Researcher: The target is a MoaD/ThiS family protein from Actinomycetota, with this sequence: MARVSVKLPVGMTTADGRREVECDAATVGEALEQAVVVEPRLKPRIFRDDGRMWAGVFLNGRNINAREGLATVLEDGDTMKVVPPISGG

The starting nanobody is: QVQLQESGGGLVQAGDSLRLSCTTSGSFFFYLTMGWFRQAPGEEREFGASINAKGATYYADSVKGRFTISRDNAKNTVYLQMNSLKAEDTAVYYCAAGYGSPTRDESDYKYWGQGTQVTVSS

Here is the predicted structure of the unmutated complex.
């Protein structure tokens, strides 16, 4: 388990006005699951209707697709960022 | 919170078939590796079968050729078809889920169901 932050897409804040969600998770996928529970509006920003992911997910500035995707292992103090698609959608 | 619910356990005769189901309530089923583990009384929990997000399957030697794991992404459900059951298959069967690459190690599975009892009499 690692303590990490998930930065919300531009223009989205939690109910208490924060721009990120703090998570205790071992992998990127687990952290995103916790973030979606806290902020359900993230789900359509991350996933298409068929369940496939269309958002970019970055760990410390690097796209997780360059690593193990959702299985990418987290470390304490890691910062994640969710970047929804800009066009085509 | 991914939550897993097993069903389909019961009492059967040796040689019979039984199908277990595990339904997932989380949002991320499409990307999860799903597994079935089992634990007989007084034994350590052991790997049975797994299926990754891309549909690749893995089996313990003790069940290979008799058990088939499958998934239905539209229903967020994983199945374990158990054929040619033996008394040695008697156990509590657990559904498990995780985001790991290794599929046989139970420490790679974060989410677990409560289990369903399978009893095979001779």
């Amino acid at each position: 388990m690692a303590r990490v932050s998930v930065k919300l897409p531009v223009g989205m804040t939690t109910a208490d006005g924060r721009r990120e969600v703090e998570c205790d998770a071992a992998t990127v996928g687990e952290a995103l699951e916790q973030a979606v529970v806290v902020e359900p509006r993230l789900k359509p920003r991350i996933f298409r209707d068929d369940g496939r992911m269309w958002a970019g997910v970055f760990l410390n500035g690097r796209n997780i697709n360059a690593r193990e995707g959702l299985a990418t292992v987290l470390e304490d103090g890691d910062t994640m960022k969710v970047v929804p698609p800009i066009s085509g959608g | 919170q991914v939550q897993l619910q097993e069903s389909g356990g019961g009492l059967v005769q040796a040689g019979d078939s039984l199908r277990l189901s595990c339904t997932t309530s989380g949002s991320f089923f499409f990307y999860l590796t799903m597994g079935w583990f089992r634990q007989a009384p007084g034994e350590e929990r052991e790997f049975g079968a797994s299926i990754n997000a891309k549909g690749a399957t893995y089996y313990a030697d003790s069940v290979k050729g008799r058990f088939t794991i499958s998934r239905d992404n539209a229903k967020n459900t994983v199945y374990l078809q158990m054929n040619s059951l033996k008394a040695e298959d008697t156990a509590v069967y657990y559904c498990a889920a995780g985001y790991g690459s290794p599929t046989r190690d139970e420490s790679d599975y974060k989410y677990w169901g409560q289990g369903t009892q399978v009893t095979v009499s001779s």

Modeller: Every binding outcome here is a prediction, drawn from computed structures of the complex rather than from measurement.

Researcher: With each chain numbered sequentially, what does K110->S in the binder's CDR3 do?

Modeller: The predicted effect is neutral. The lysine rests against target E30, and the serine hydrogen-bonds to that same glutamate. One polar contact seems to substitute for another, and the parent, the best design so far, keeps K110.

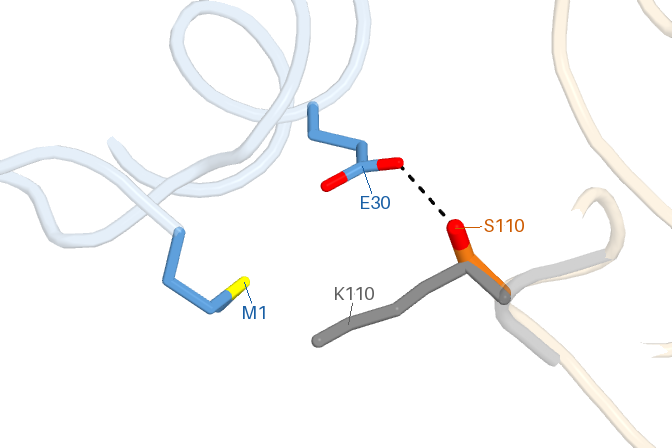
K110->S beside target M1 and E30, with the old side chain in gray, the new one in orange and target residues in blue. Each close-up shows one of several predicted models, with close polar atoms joined by dashes; the description keeps to bonds found in a majority of the models.

Researcher: What about P102->N, also in CDR3?

Modeller: Predicted affinity is essentially unchanged. Neither proline nor asparagine makes a lasting contact with the target, which may be why the swap matters so little. The mutation is not carried forward.

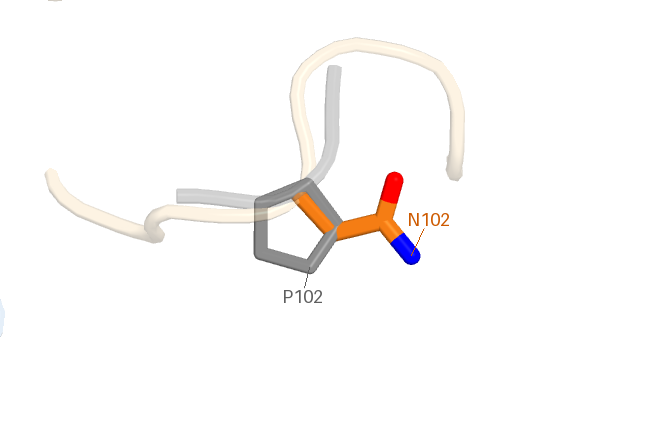
P102->N, with no target residue close enough to be drawn.

Researcher: How does F28->K in CDR1 fare?

Modeller: That design is far inferior by the score. The parent's phenylalanine lies against target L32, E33 and V36 on a helix, and F47 on a loop. With lysine, the binder has no reliable modelled placement. Although E33 offers an opposite charge, the patch is mostly hydrophobic, and burying a charge there is probably costly.

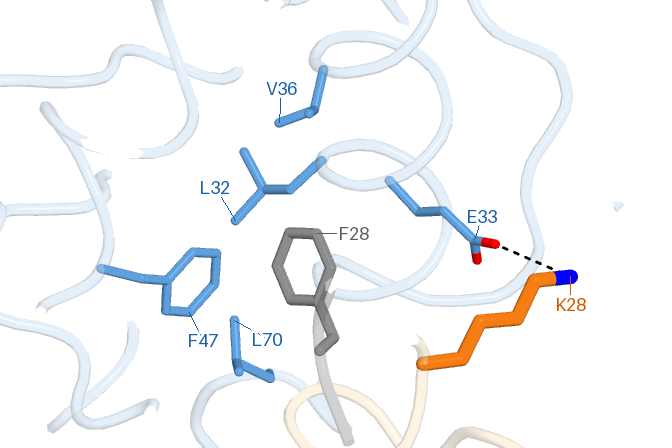
F28->K among target L32, E33, V36, F47 and L70.

Researcher: And Y99->R in CDR3?

Modeller: The predicted effect is strongly negative. The tyrosine contacts target G29, E30, E33 and L70, and hydrogen-bonds to E33. Arginine could in principle pair with the glutamates, but no dependable binding arrangement emerges. I infer that a flat ring over G29 and L70 matters more than complementary charge.

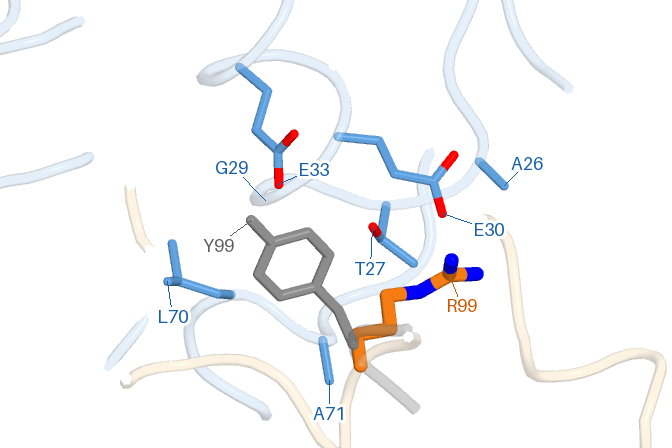
Y99->R laid onto the parent's pose, near target G29, E30, E33 and L70.

Researcher: What happens with F28->L?

Modeller: Predicted affinity is lower. Leucine is hydrophobic, but it is smaller than phenylalanine and lacks a flat face, so it may cover target L32, V36 and F47 less well. Its own contacts are unclear, because the binder's position becomes uncertain.

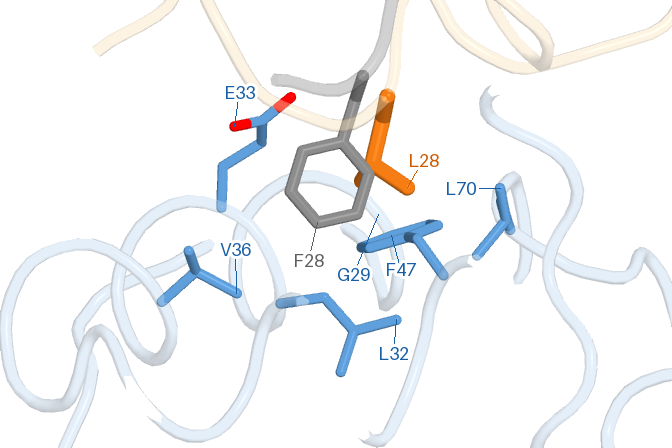
F28->L with target L32, E33, V36 and F47 around it.

Researcher: And F28->D at the same position?

Modeller: Predicted affinity is much lower, and the complex has no trustworthy geometry. Aspartate removes the ring and would put a negative charge beside target E33 and its hydrophobic neighbours. Both changes are plausible penalties.

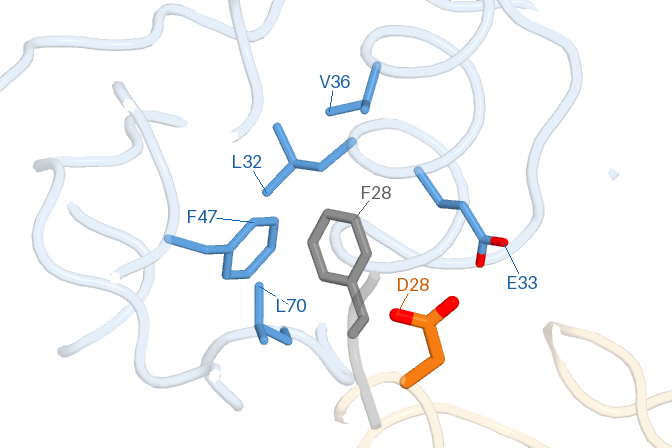
F28->D near target L32, E33, V36, F47 and L70.

Researcher: How does Y99->N compare with the parent?

Modeller: It is far inferior by the score. Asparagine can form hydrogen bonds, but it is probably too short and polar to replace the ring against target G29 and L70. The binder cannot be placed with confidence, and the starting design remains the parent.

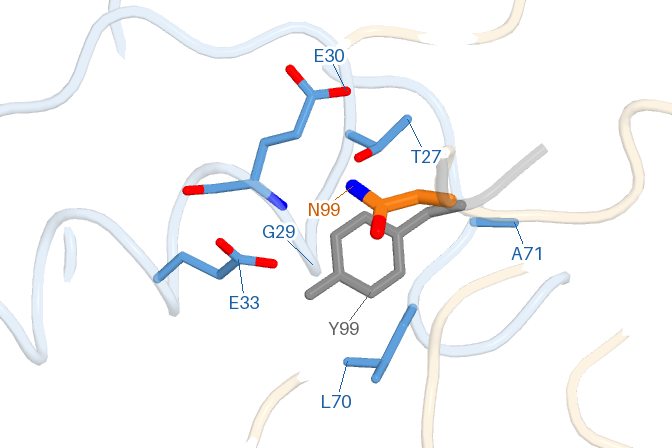
Y99->N laid onto the parent's pose, beside target G29, E30, E33 and L70.

Researcher: What does Y99->F do?

Modeller: The predicted effect is strongly positive, and this design becomes the parent. Phenylalanine keeps the ring against target G29, E30 and L70, but loses tyrosine's contact with E33, including the hydrogen bond. Target E33 gains a hydrogen bond to the backbone of binder V2, in the framework. Removing the hydroxyl may free the glutamate for a better partner while preserving the useful packing.

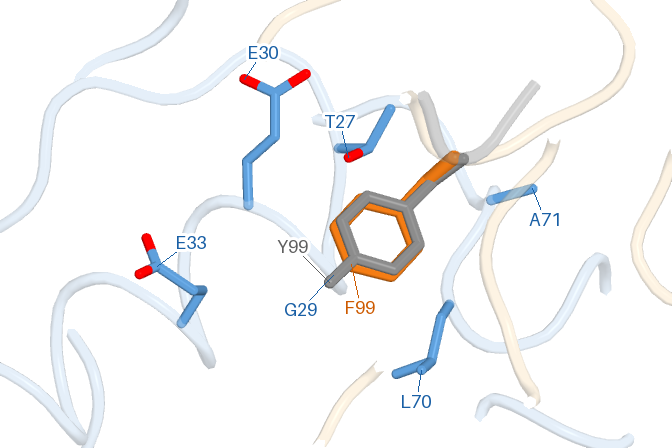
Y99->F beside target G29, E30, E33 and L70.

Researcher: On that parent, what about S27->F in CDR1?

Modeller: Predicted affinity is lower. The serine hydrogen-bonds to target K43 and touches F47. Phenylalanine contacts both and reaches V36, but the hydrogen bond goes, and binder V2 no longer rests against target E33. The added hydrophobic contact apparently fails to repay those losses, so S27 stays.

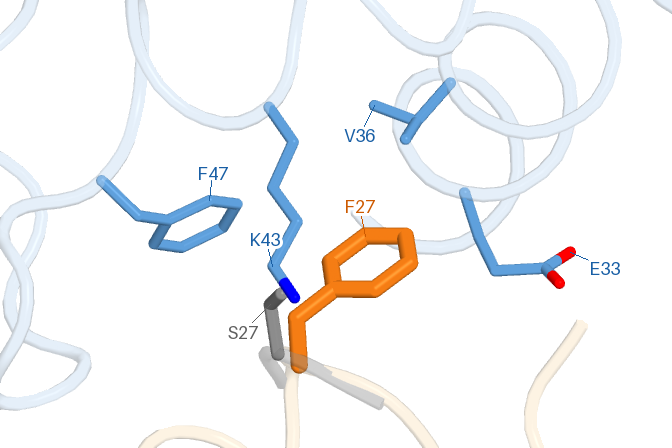
S27->F near target E33, V36, K43 and F47.

Researcher: How does Y31->F in CDR1 turn out?

Modeller: The predicted effect is strongly negative. The tyrosine sits against target F47, R52, M53 and L70, and hydrogen-bonds to the backbone of M53. Phenylalanine keeps the other contacts but loses R52 and that bond. The hydroxyl probably anchors the ring to this target loop, so the same substitution can have opposite effects at binder positions 31 and 99.

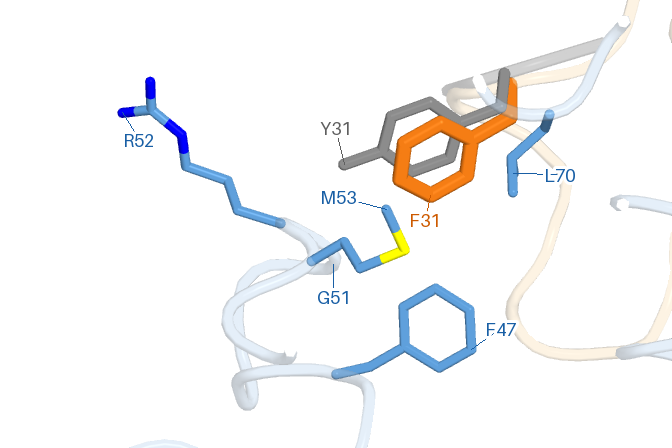
Y31->F among target F47, G51, R52, M53 and L70.

Researcher: And F30->L, next to it in CDR1?

Modeller: This design is superior by the score and becomes the parent, now carrying F30->L/Y99->F. In the previous parent, the phenylalanine touches only target G51, whereas leucine meets both G51 and R52. The smaller, more flexible side chain may fit that loop more closely.

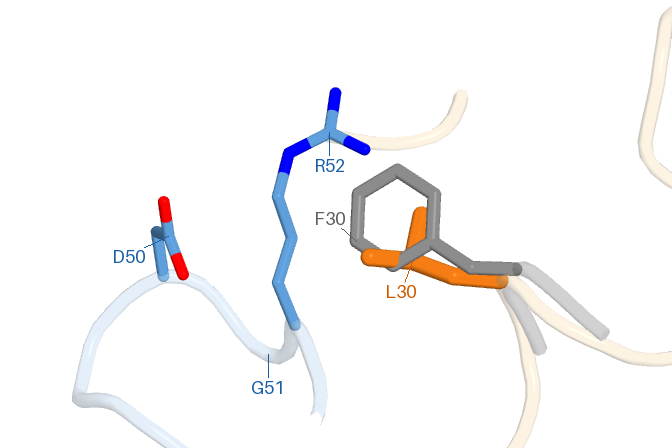
F30->L beside target D50, G51 and R52.

Researcher: What is the result of F28->W?

Modeller: Predicted affinity is lower. Tryptophan touches target L32, E33, V36 and F47, just as phenylalanine does, so the contacts don't explain the drop. The larger ring may simply fit less comfortably.

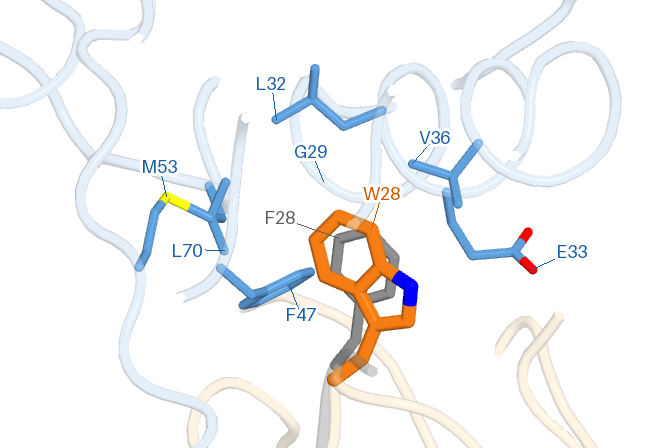
F28->W among target L32, E33, V36 and F47.

Researcher: What about F99->S in CDR3?

Modeller: By the score, it is far inferior. The ring that covers target G29, E30 and L70 is gone, and the modelled binder finds no well-defined position. As with arginine and asparagine, this suggests that the site depends on a broad aromatic surface.

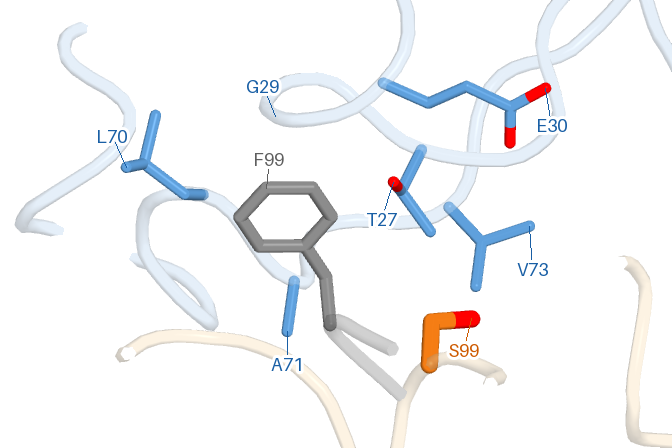
F99->S near target G29, E30, L70 and A71.

Researcher: How does F28->N do?

Modeller: The predicted effect is strongly negative, and the binding geometry is unresolved. Asparagine is uncharged, so charge alone is unlikely to explain the lysine and aspartate results. Losing hydrophobic cover over target L32, V36 and F47 is the more likely common cause, which also fits leucine's milder penalty.

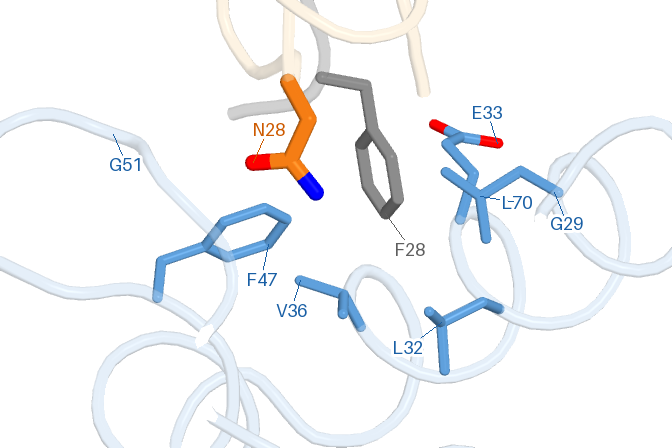
F28->N laid onto the parent's pose, near target L32, E33, V36 and F47.

Researcher: And Y31->V?

Modeller: Predicted affinity is much lower. Valine reaches only target L70, giving up tyrosine's contacts with F47, R52 and M53 along with the backbone hydrogen bond. Taken with the phenylalanine result, this suggests that the position needs a side chain that can carry a hydroxyl all the way to M53.

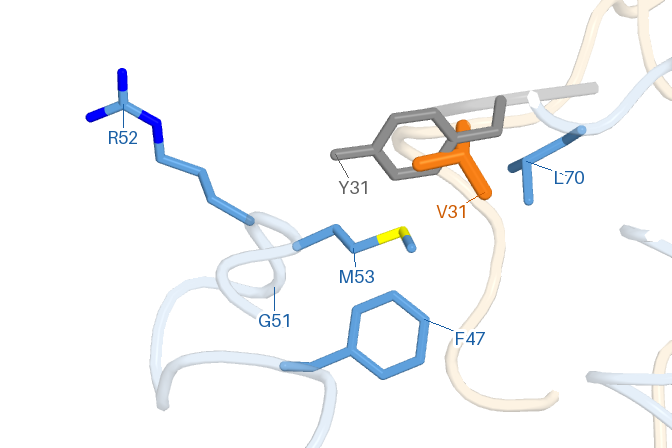
Y31->V with target F47, G51, R52, M53 and L70.

Researcher: What does L30->I do?

Modeller: It is inferior by the score. Isoleucine keeps leucine's contact with target R52 but loses G51. The two side chains have the same size and similar hydrophobicity, so shape is the likely cause, with isoleucine branching closer to the backbone.

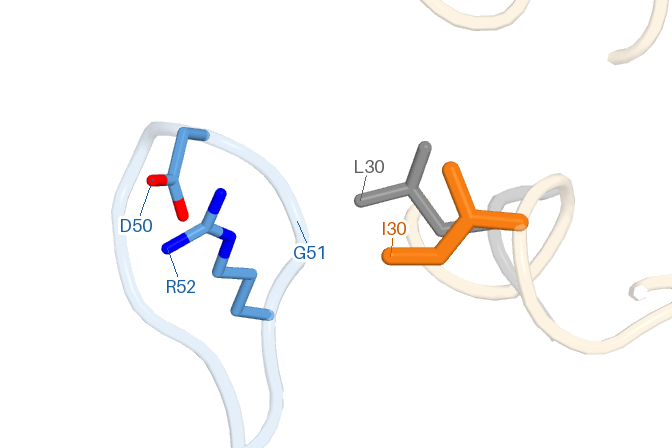
L30->I next to target D50, G51 and R52.

Researcher: And L30->N?

Modeller: The predicted effect is negative. Where leucine lies against target G51 and R52, asparagine only grazes D50 and G51. Binder S27 also loses its contact with target K43, and binder Y31 loses target R52. A polar residue here may loosen the seating of CDR1 more widely, and the parent keeps L30.

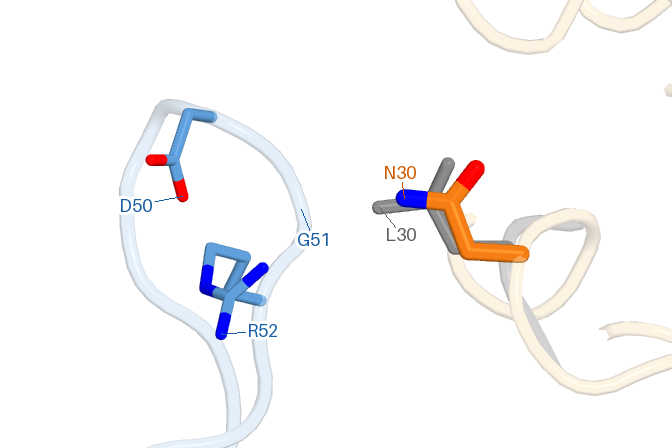
L30->N alongside target D50, G51 and R52.

Researcher: Which design is best overall?

Modeller: The one carrying F30->L/Y99->F, which is far superior to the start by the score, with a moderately confident predicted interface. Its sequence is: QVQLQESGGGLVQAGDSLRLSCTTSGSFFLYLTMGWFRQAPGEEREFGASINAKGATYYADSVKGRFTISRDNAKNTVYLQMNSLKAEDTAVYYCAAGFGSPTRDESDYKYWGQGTQVTVSS

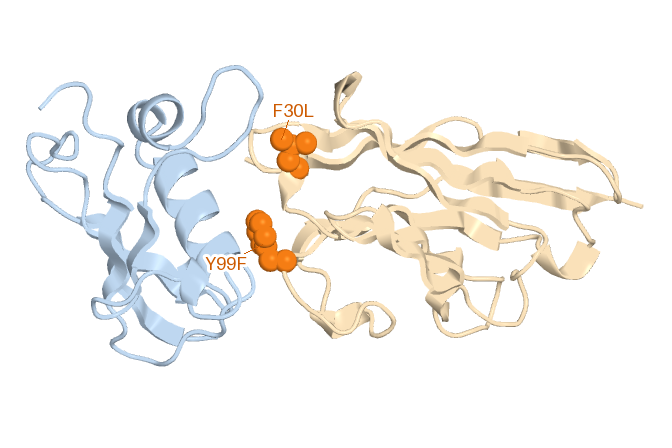
The whole final complex, with the target in pale blue, the binder in pale orange and the side chains changed by F30->L/Y99->F as orange spheres.

Researcher: So what does this target want from a binder?

Modeller: The predictions favor an interface carried by aromatic residues at binder positions 28, 31 and 99. Phenylalanine at 28 suits the hydrophobic patch of target L32, V36 and F47 better than leucine or tryptophan. Tyrosine at 31 combines packing with a hydrogen bond to the backbone of target M53. Phenylalanine at 99 covers target G29, E30 and L70, while target E33 hydrogen-bonds to binder Y111 and the backbone of binder V2.

Around that core, they favor leucine at binder position 30, against target G51 and R52, and serine over phenylalanine at 27, beside target K43. Binder positions 102 and 110 each tolerate the one mutation tried. The predictions weigh most heavily against charged or small polar side chains at 28 and 99, and against giving up the tyrosine at 31, even just its hydroxyl.